Engineer: The target is the protein ArsC, with this sequence: MVKVLFLCVHNSARSQMAEAFCKKYGEGKFVAESAGLEPGKLNPYVVRAMAEVGIDISKNATKSVFDFHNEGRTYNVVVTVCSKEAAERCPIFPGAPITLHWPFDDPSSFKGTDEEIMQKVRSVRDAIEQKVMEFVSQWPRVSE

The starting minibinder is: NNNEKDLPKEVRKRGFILALRVIKRFELKGGVKAIVENRREIIREFKRRAREKGFSEDEIAKLENYLRRPIELFRRGYLAQ

Predicted complex (target, then binder):
């Protein structure tokens, strides 16, 4: 099976969503994990948005690239999901032959009422879902 | 000889984050190939930035493994394609 690691800075939102969708759409073909450079708190808006599409991530830990590296973990594909403006702060993970960059807006930066934030989170969720479905269906062909 | 494990955990985490940020800069310019082909420049840039952030020369020497090991892993993965 193909081992995939999704990375963002905090592992609190985008990489969690990408991991969950890859587990769903890649079942039987992919082993998906996620981590961050500076593990943060799981984003409650993201938990709610994922629950709306039938996926429960409420018990997921935020995980550390530093720890994964020290544990000797290896992957076939590493995918960063940081925004374009955060690209230099976005982690890499050494050793994977394929490294991809899928920029998405950062849910932690969203402002507004509860509903305004949820609408923005849903848009990012749907964009990530679409990108993961494309990735799984096109494998072994990959695109940025 | 120079083992980063001799350093306090917080120093190791700060050094690891810096090492990955330096490598990331090259990866953004030209992918894994740029990492593999620019080992000396990556190490030089790490040392420069580490000095700016206040790491001692002893710390920098030990933290260099956070460049050398990852770059070698990238090289092996790149050549295996």
């Amino acid at each position: 099976m193909v081992k995939v690691l999704f990375l963002c800075v905090h592992n609190s939102a985008r990489s969690q969503m990408a991991e969950a969708f890859c587990k769903k759409y890649g079942e039987g073909k992919f082993v998906a994990e996620s981590a961050g450079l500076e593990p943060g708190k799981l984003n409650p808006y993201v938990v709610r948005a994922m629950a709306e599409v039938g996926i429960d991530i409420s018990k997921n830990a935020t995980k550390s690239v530093f720890d994964f590296h020290n544990e000797g973990r290896t992957y076939n594909v590493v995918v960063t999901v940081c925004s374009k403006e955060a690209a230099e702060r976005c982690p890499i993970f050494p050793g994977a032959p394929i490294t991809l960059h899928w920029p998405f807006d950062d849910p932690s930066s969203f402002k507004g009422t509860d509903e305004e934030i949820m609408q923005k989170v849903r848009s990012v969720r749907d964009a990530i879902e679409q990108k993961v479905m494309e990735f799984v269906s096109q494998w072994p062909r990959v695109s940025e | 000889n120079n083992n980063e494990k001799d350093l306090p955990k917080e120093v190791r985490k700060r050094g690891f984050i810096l090492a990955l940020r330096v490598i990331k800069r090259f990866e953004l310019k030209g992918g894994v190939k740029a990492i593999v082909e620019n080992r000396r420049e990556i190490i030089r840039e790490f040392k420069r930035r580490a000095r700016e952030k206040g790491f001692s020369e002893d710390e920098i020497a030990k933290l260099e493994n956070y460049l050398r090991r990852p770059i070698e892993l990238f090289r092996r993965g790149y050549l295996a394609q």

Analyst: All structures and binding outcomes here are computed predictions rather than measurements.

Engineer: The first trial changes binder Leu73 to Phe. What happens?

Analyst: Predicted binding is about the same, so Leu stays. It rests against target Gly95, while the larger ring also reaches Pro94 and Ala96 in that loop. Elsewhere, binder Glu27 loses its hydrogen bond to target His101.

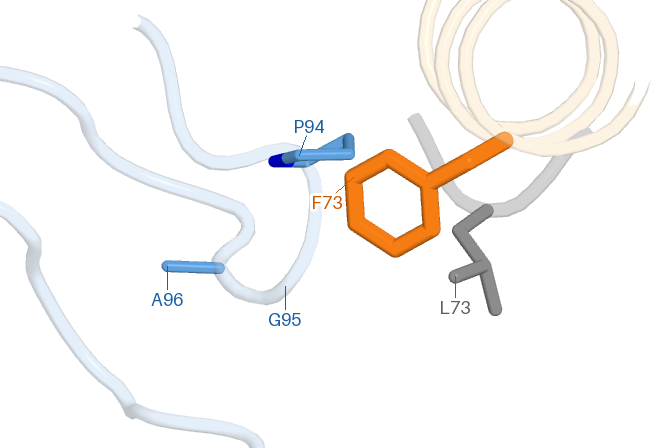
Leu73 to Phe, with the old side chain gray, the new one orange, and target Pro94, Gly95 and Ala96 blue. These views use one predicted model apiece and draw its polar contacts as dashes; the discussion ignores those that don't recur across predictions.

Engineer: What about binder Phe74 to Ile?

Analyst: It is predicted to bind about as well, and is not kept. Phe covers target Ile92 and Pro94, whereas Ile reaches only Pro94. Binder Lys24 picks up target Glu88, and binder Glu27 again loses its hydrogen bond.

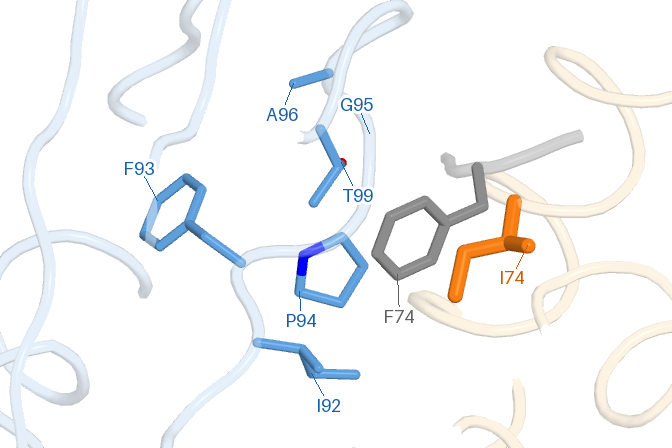
Phe74 to Ile, beside target Ile92, Phe93 and Pro94.

Engineer: Suppose the binder takes Phe16 to Ile, Ile23 to Lys, Glu27 to Tyr and Leu73 to Ser.

Analyst: That design is predicted to bind far worse and is dropped. The original residues meet target Val65, Phe66, His69, Ile92, Gly95 and His101, but the variant cannot be placed reliably. Lost hydrophobic packing is a plausible cause, though no single replacement can be blamed.

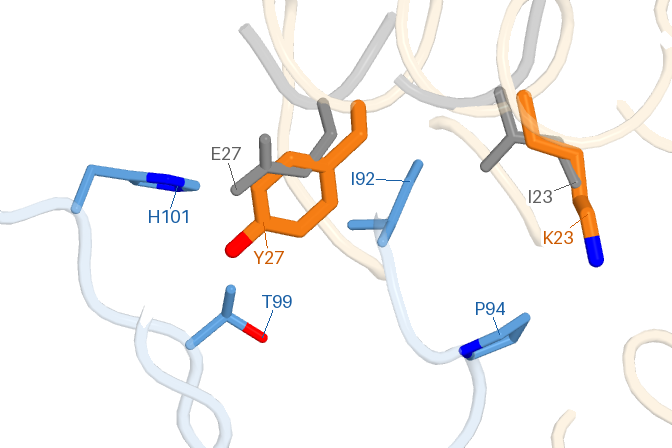
Glu27 to Tyr and Ile23 to Lys, near target Ile92 and His101.

Engineer: And binder Pro70 to Tyr?

Analyst: It is predicted to bind better and becomes the parent sequence. Pro touches only target Pro94, while Tyr also reaches His69. New hydrogen bonds join binder Tyr66 to target His69, and the backbones of binder Leu73 and target Gly95. Longer reach may help, as may removing a proline from a helix.

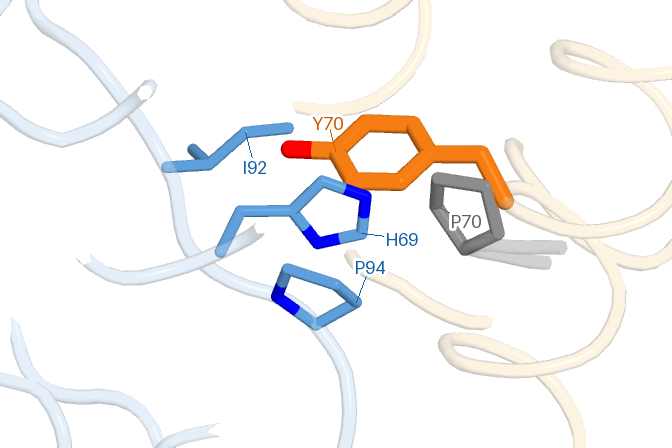
Pro70 to Tyr, with target His69, Ile92 and Pro94.

Engineer: How does the binder fare with Lys13 to Glu, Ile17 to Phe, Phe74 to Ile and Ala80 to Met?

Analyst: Far worse in predicted binding, so none is kept. In the parent sequence, the first three positions contact target Phe66, Leu37 and the Ile92 to Pro94 stretch, respectively. The new complex is too uncertain to show what fails.

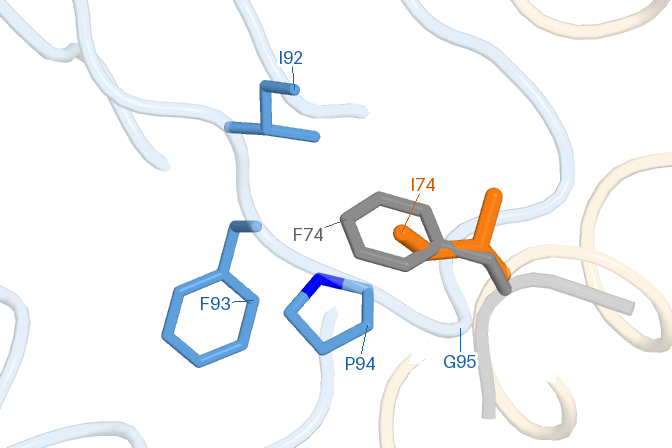
Phe74 to Ile, by target Ile92, Phe93, Pro94 and Gly95.

Engineer: Next are binder Arg12 to Ile, Phe16 to Trp, Lys24 to Met and Leu73 to Tyr.

Analyst: This set is also predicted to bind far worse and is discarded. The old residues lie against target Phe66, Ile92, Pro94 and their neighbours, and no dependable arrangement emerges for the new ones. Extra bulk or hydrophobicity evidently does not ensure a fit.

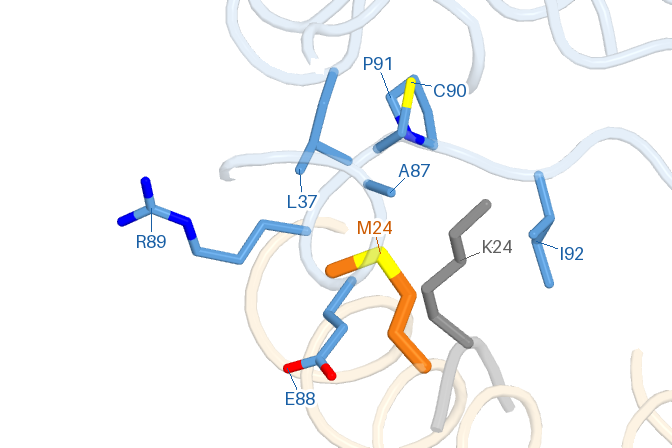
Lys24 to Met, near target Glu88, Cys90 and Ile92.

Engineer: What do binder Lys13 to Ile and Gly77 to Asn do?

Analyst: They make predicted binding far worse, and the parent sequence stands. Ile still touches target Phe66. Where Gly only grazes the target loop, Asn presses on Gly95 and Pro97 and hydrogen-bonds to the Gly95 backbone, while binder Leu73 loses its own bond there. A side chain at 77 may crowd the loop, but that replacement is not isolated.

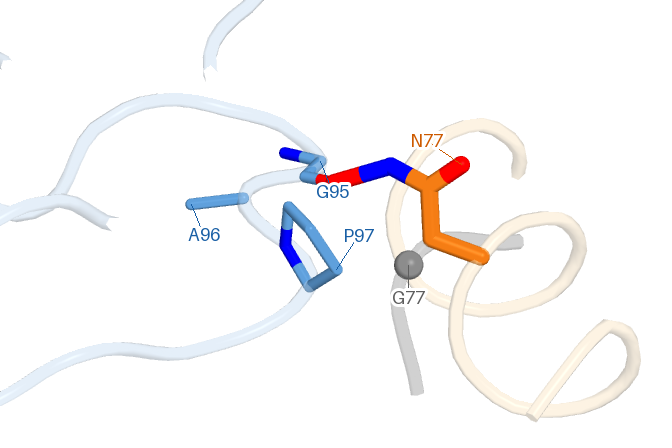
Gly77 to Asn, beside target Gly95, Ala96 and Pro97.

Engineer: How about binder Lys9 to Tyr with Tyr70 to Leu?

Analyst: The pair is predicted to bind better, and both carry forward. Position 9 stays on target Phe66 and trades a salt bridge with Asp67 for a hydrogen bond. Leu70 keeps target His69 but releases Pro94. A ring at 70 seems unnecessary, although these contacts do not clearly explain the gain.

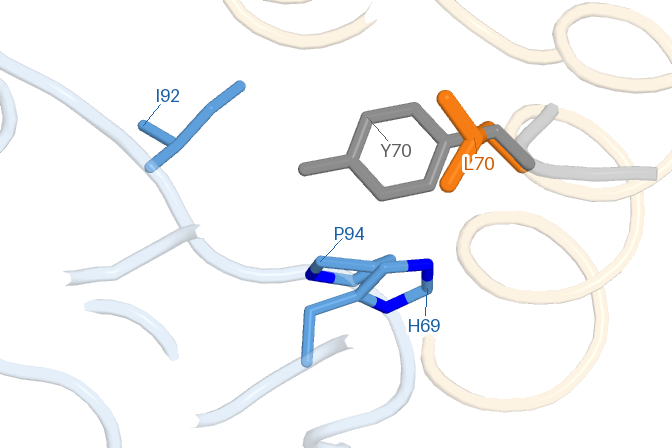
Tyr70 to Leu, with target His69, Ile92 and Pro94.

Engineer: Now the binder gets Ile23 to Leu, Val32 to Phe, Arg68 to Lys and Leu73 to Glu.

Analyst: Predicted binding is better, so all four enter the parent sequence. Val32 only skims target Thr99, whereas Phe settles against it and the hydrophobic Ile92. Glu73 retains the backbone bond to target Gly95, and its carboxylate adds a hydrogen bond to target His69. Binder positions 23 and 68 make little or no contact, so the other two are likelier contributors, though neither is tested alone.

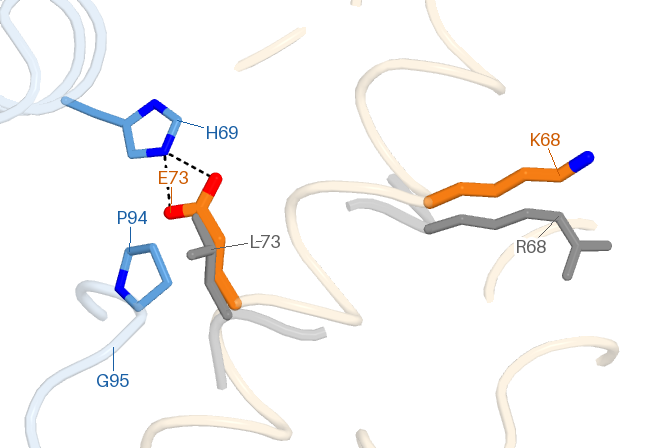
Leu73 to Glu and Arg68 to Lys, with target His69, Pro94 and Gly95.

Engineer: What follows from binder Phe16 to Thr, Leu28 to His, Leu70 to Ile and Gln81 to Ser?

Analyst: The variant is predicted to bind worse and is set aside. Phe16 spans target Val65, Phe66 and His69, but the small Thr reaches only Phe66. The other replaced positions keep their partners, which suggests, without proving, that the missing ring matters.

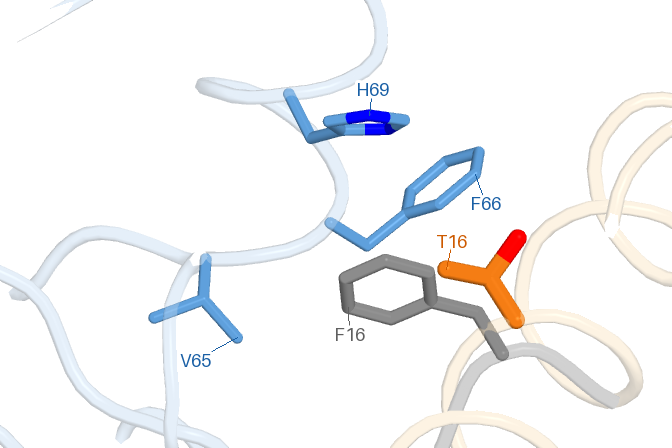
Phe16 to Thr, facing target Val65, Phe66 and His69.

Engineer: And binder Arg12 to Lys?

Analyst: There is no real change in predicted binding, so Arg remains. Both long, positive side chains lie against target Phe66 and hydrogen-bond to target Asn70, so either appears to serve.

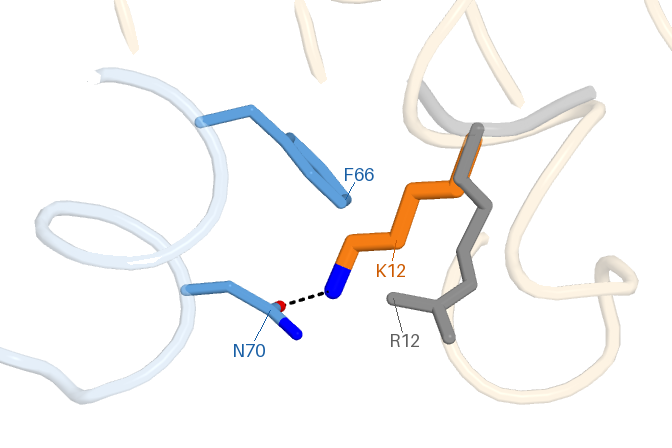
Arg12 to Lys, beside target Phe66 and Asn70.

Engineer: What does binder Phe74 to Leu give?

Analyst: Worse predicted binding, so Phe stays. Leu holds target Pro94 but loses Ile92 and Phe93, and binder Tyr66 and Leu70 come away from target His69. Since Ile was tolerated in the starting design, the ring's value may depend on the surrounding residues or on the shape that replaces it.

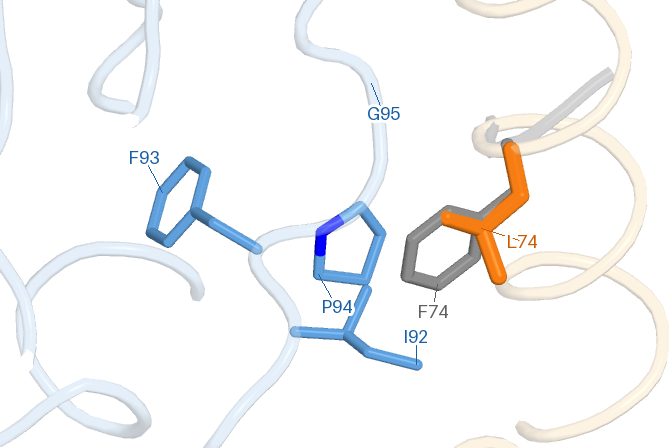
Phe74 to Leu, near target Ile92, Phe93 and Pro94.

Engineer: Take binder Arg12 to Lys, Ala19 to Met, Leu23 to Ala and Tyr66 to Ile together.

Analyst: Predicted binding holds about level, and the parent sequence is retained. Lys12 lacks the bond to target Asn70 here, and Ile66 gives up target Phe66 and His69, so those contacts look dispensable. Binder positions 19 and 23 hardly engage the target before or after.

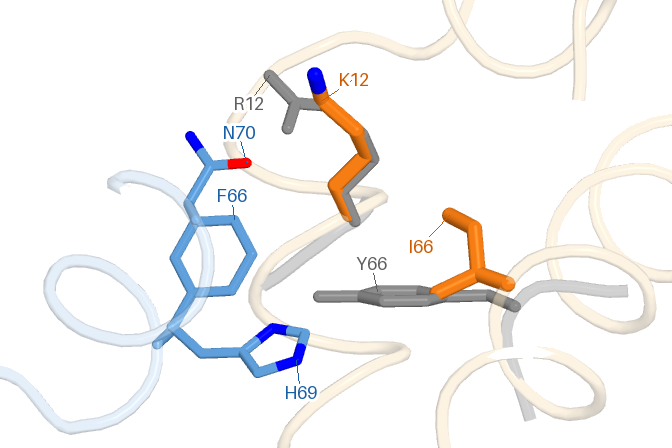
Arg12 to Lys and Tyr66 to Ile, with target Phe66, His69 and Asn70.

Engineer: What about binder Tyr9 to Asn?

Analyst: It is predicted to bind much the same, and Tyr stays. Asn still meets target Phe66 but lacks the hydrogen bond to Asp67, implying that neither this bond nor the ring is essential.

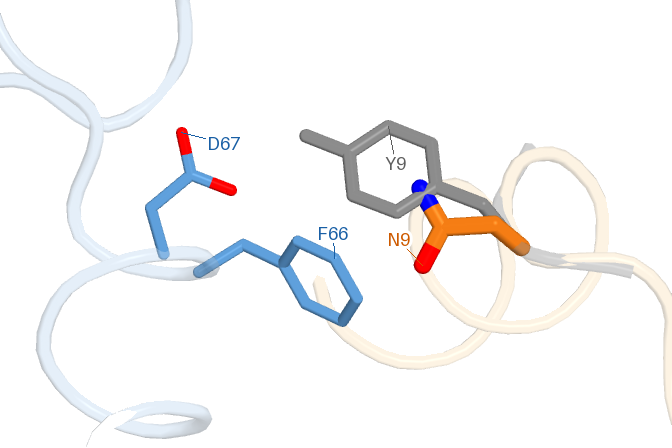
Tyr9 to Asn, by target Phe66 and Asp67.

Engineer: Suppose we make binder Tyr9 to Lys, Leu23 to Ile, Lys68 to Arg and Leu70 to Pro.

Analyst: These returns to starting residues are predicted to bind far worse and are rejected. Lys9 regains its salt bridge with target Asp67 and Ile23 meets target Ile92, but Pro70 exchanges target His69 for Pro94, and binder Phe32 loses Ile92. Proline is the leading suspect because replacing it alone helped earlier, though the others may contribute.

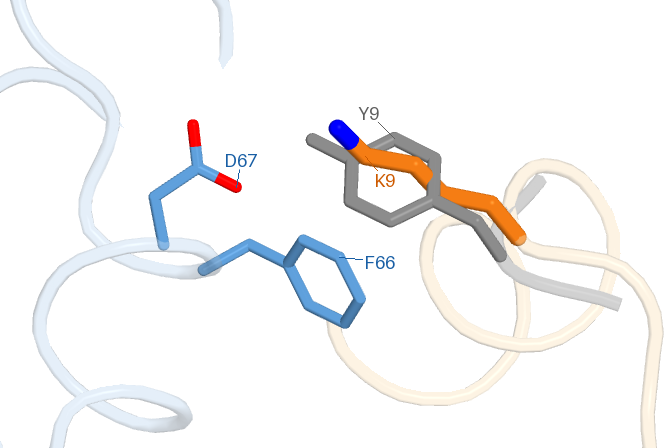
Tyr9 to Lys, with target Phe66 and Asp67.

Engineer: How do binder Lys13 to Thr, Phe16 to His, Ile17 to Arg and Leu28 to Phe fare?

Analyst: Binding is predicted to be worse, so they are not adopted. Thr13 only brushes target Phe66, and His16 loses target His69. Arg17 adds target Glu38 to its Leu37 contact, while Phe28 keeps the same partners as Leu. Thinner packing around target Phe66 may be responsible.

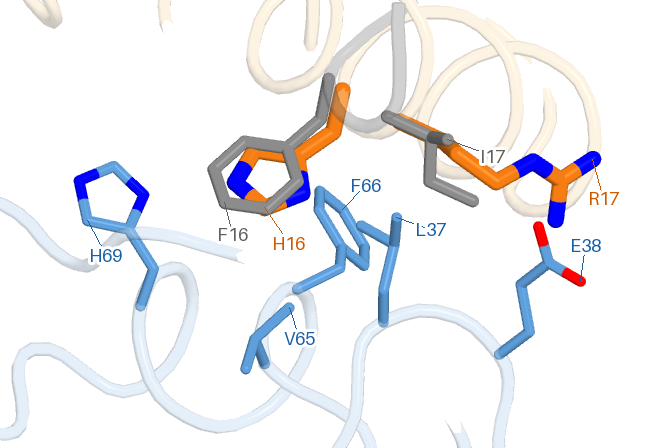
Phe16 to His and Ile17 to Arg, near target Leu37, Glu38, Val65, Phe66 and His69.

Engineer: And binder Tyr66 to Ile by itself?

Analyst: Predicted binding is essentially unchanged, and Tyr remains. Ile abandons the packing against target Phe66 and His69 and the hydrogen bond to His69, while binder Leu70 gains target Pro94. Even a well-connected residue can apparently be spared.

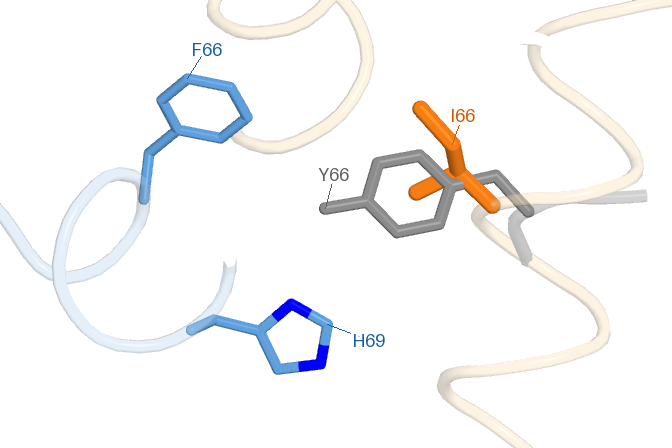
Tyr66 to Ile, beside target Phe66 and His69.

Engineer: What happens with binder Glu73 to Gln?

Analyst: The two are predicted to bind similarly, so Glu is kept. Gln preserves the hydrogen bond to target His69 and the backbone bond to Gly95, suggesting that the negative charge is not needed.

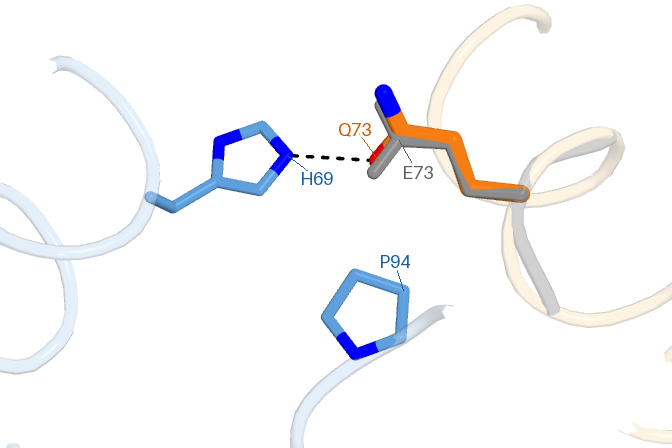
Glu73 to Gln, with target His69 and Pro94.

Engineer: How about binder Tyr9 to Ile, Leu20 to Phe, Phe32 to Leu and Leu70 to Met?

Analyst: That combination is predicted to bind worse and is dropped. Phe20 makes fuller contact with target Leu37, Val65 and Ile92, and Met70 keeps target His69. However, Leu32 loses target Ile92 and scarcely reaches Thr99, and Ile9 cannot bond to target Asp67. Because position 9 tolerated Asn, losing Phe32 is a plausible but unproven cause.

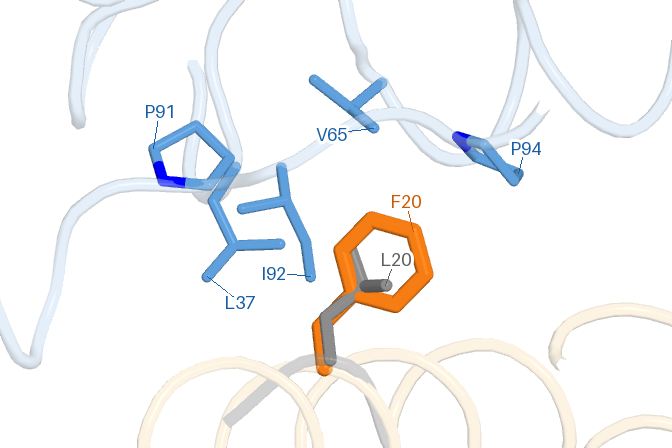
Leu20 to Phe, among target Leu37, Val65 and Ile92.

Engineer: Which design is best overall?

Analyst: The parent sequence from the ninth trial, which is predicted to bind far better than the start and has a confidently modelled interface. It carries Lys9 to Tyr, Ile23 to Leu, Val32 to Phe, Arg68 to Lys, Pro70 to Leu and Leu73 to Glu.

Its sequence is: NNNEKDLPYEVRKRGFILALRVLKRFELKGGFKAIVENRREIIREFKRRAREKGFSEDEIAKLENYLKRLIEEFRRGYLAQ

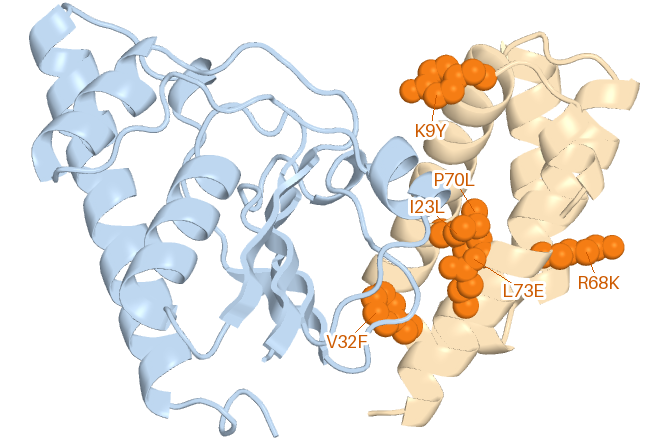
The final complex, with the target pale blue, the binder pale orange, and side chains that differ from the start as orange spheres.

Engineer: So what does this target want from a binder?

Analyst: The predictions favor covering two target patches: the helical surface at Val65, Phe66 and His69, and the loop from Ile92 to Gly95. On the binder, single replacements support keeping Phe74 against the loop and replacing Pro70 with a residue that reaches target His69. Grouped trials suggest Leu at 70, Phe at 16 for the helical patch, and Phe at 32 for target Ile92 and Thr99. At binder 73, either Glu or Gln supplies a hydrogen bond to target His69.

Binder positions 9, 12, 23 and 66 look more forgiving. The predictions disfavor Pro at 70 and Leu at 74 and, less certainly, replacing Phe16, shrinking Phe32 or adding a side chain at Gly77.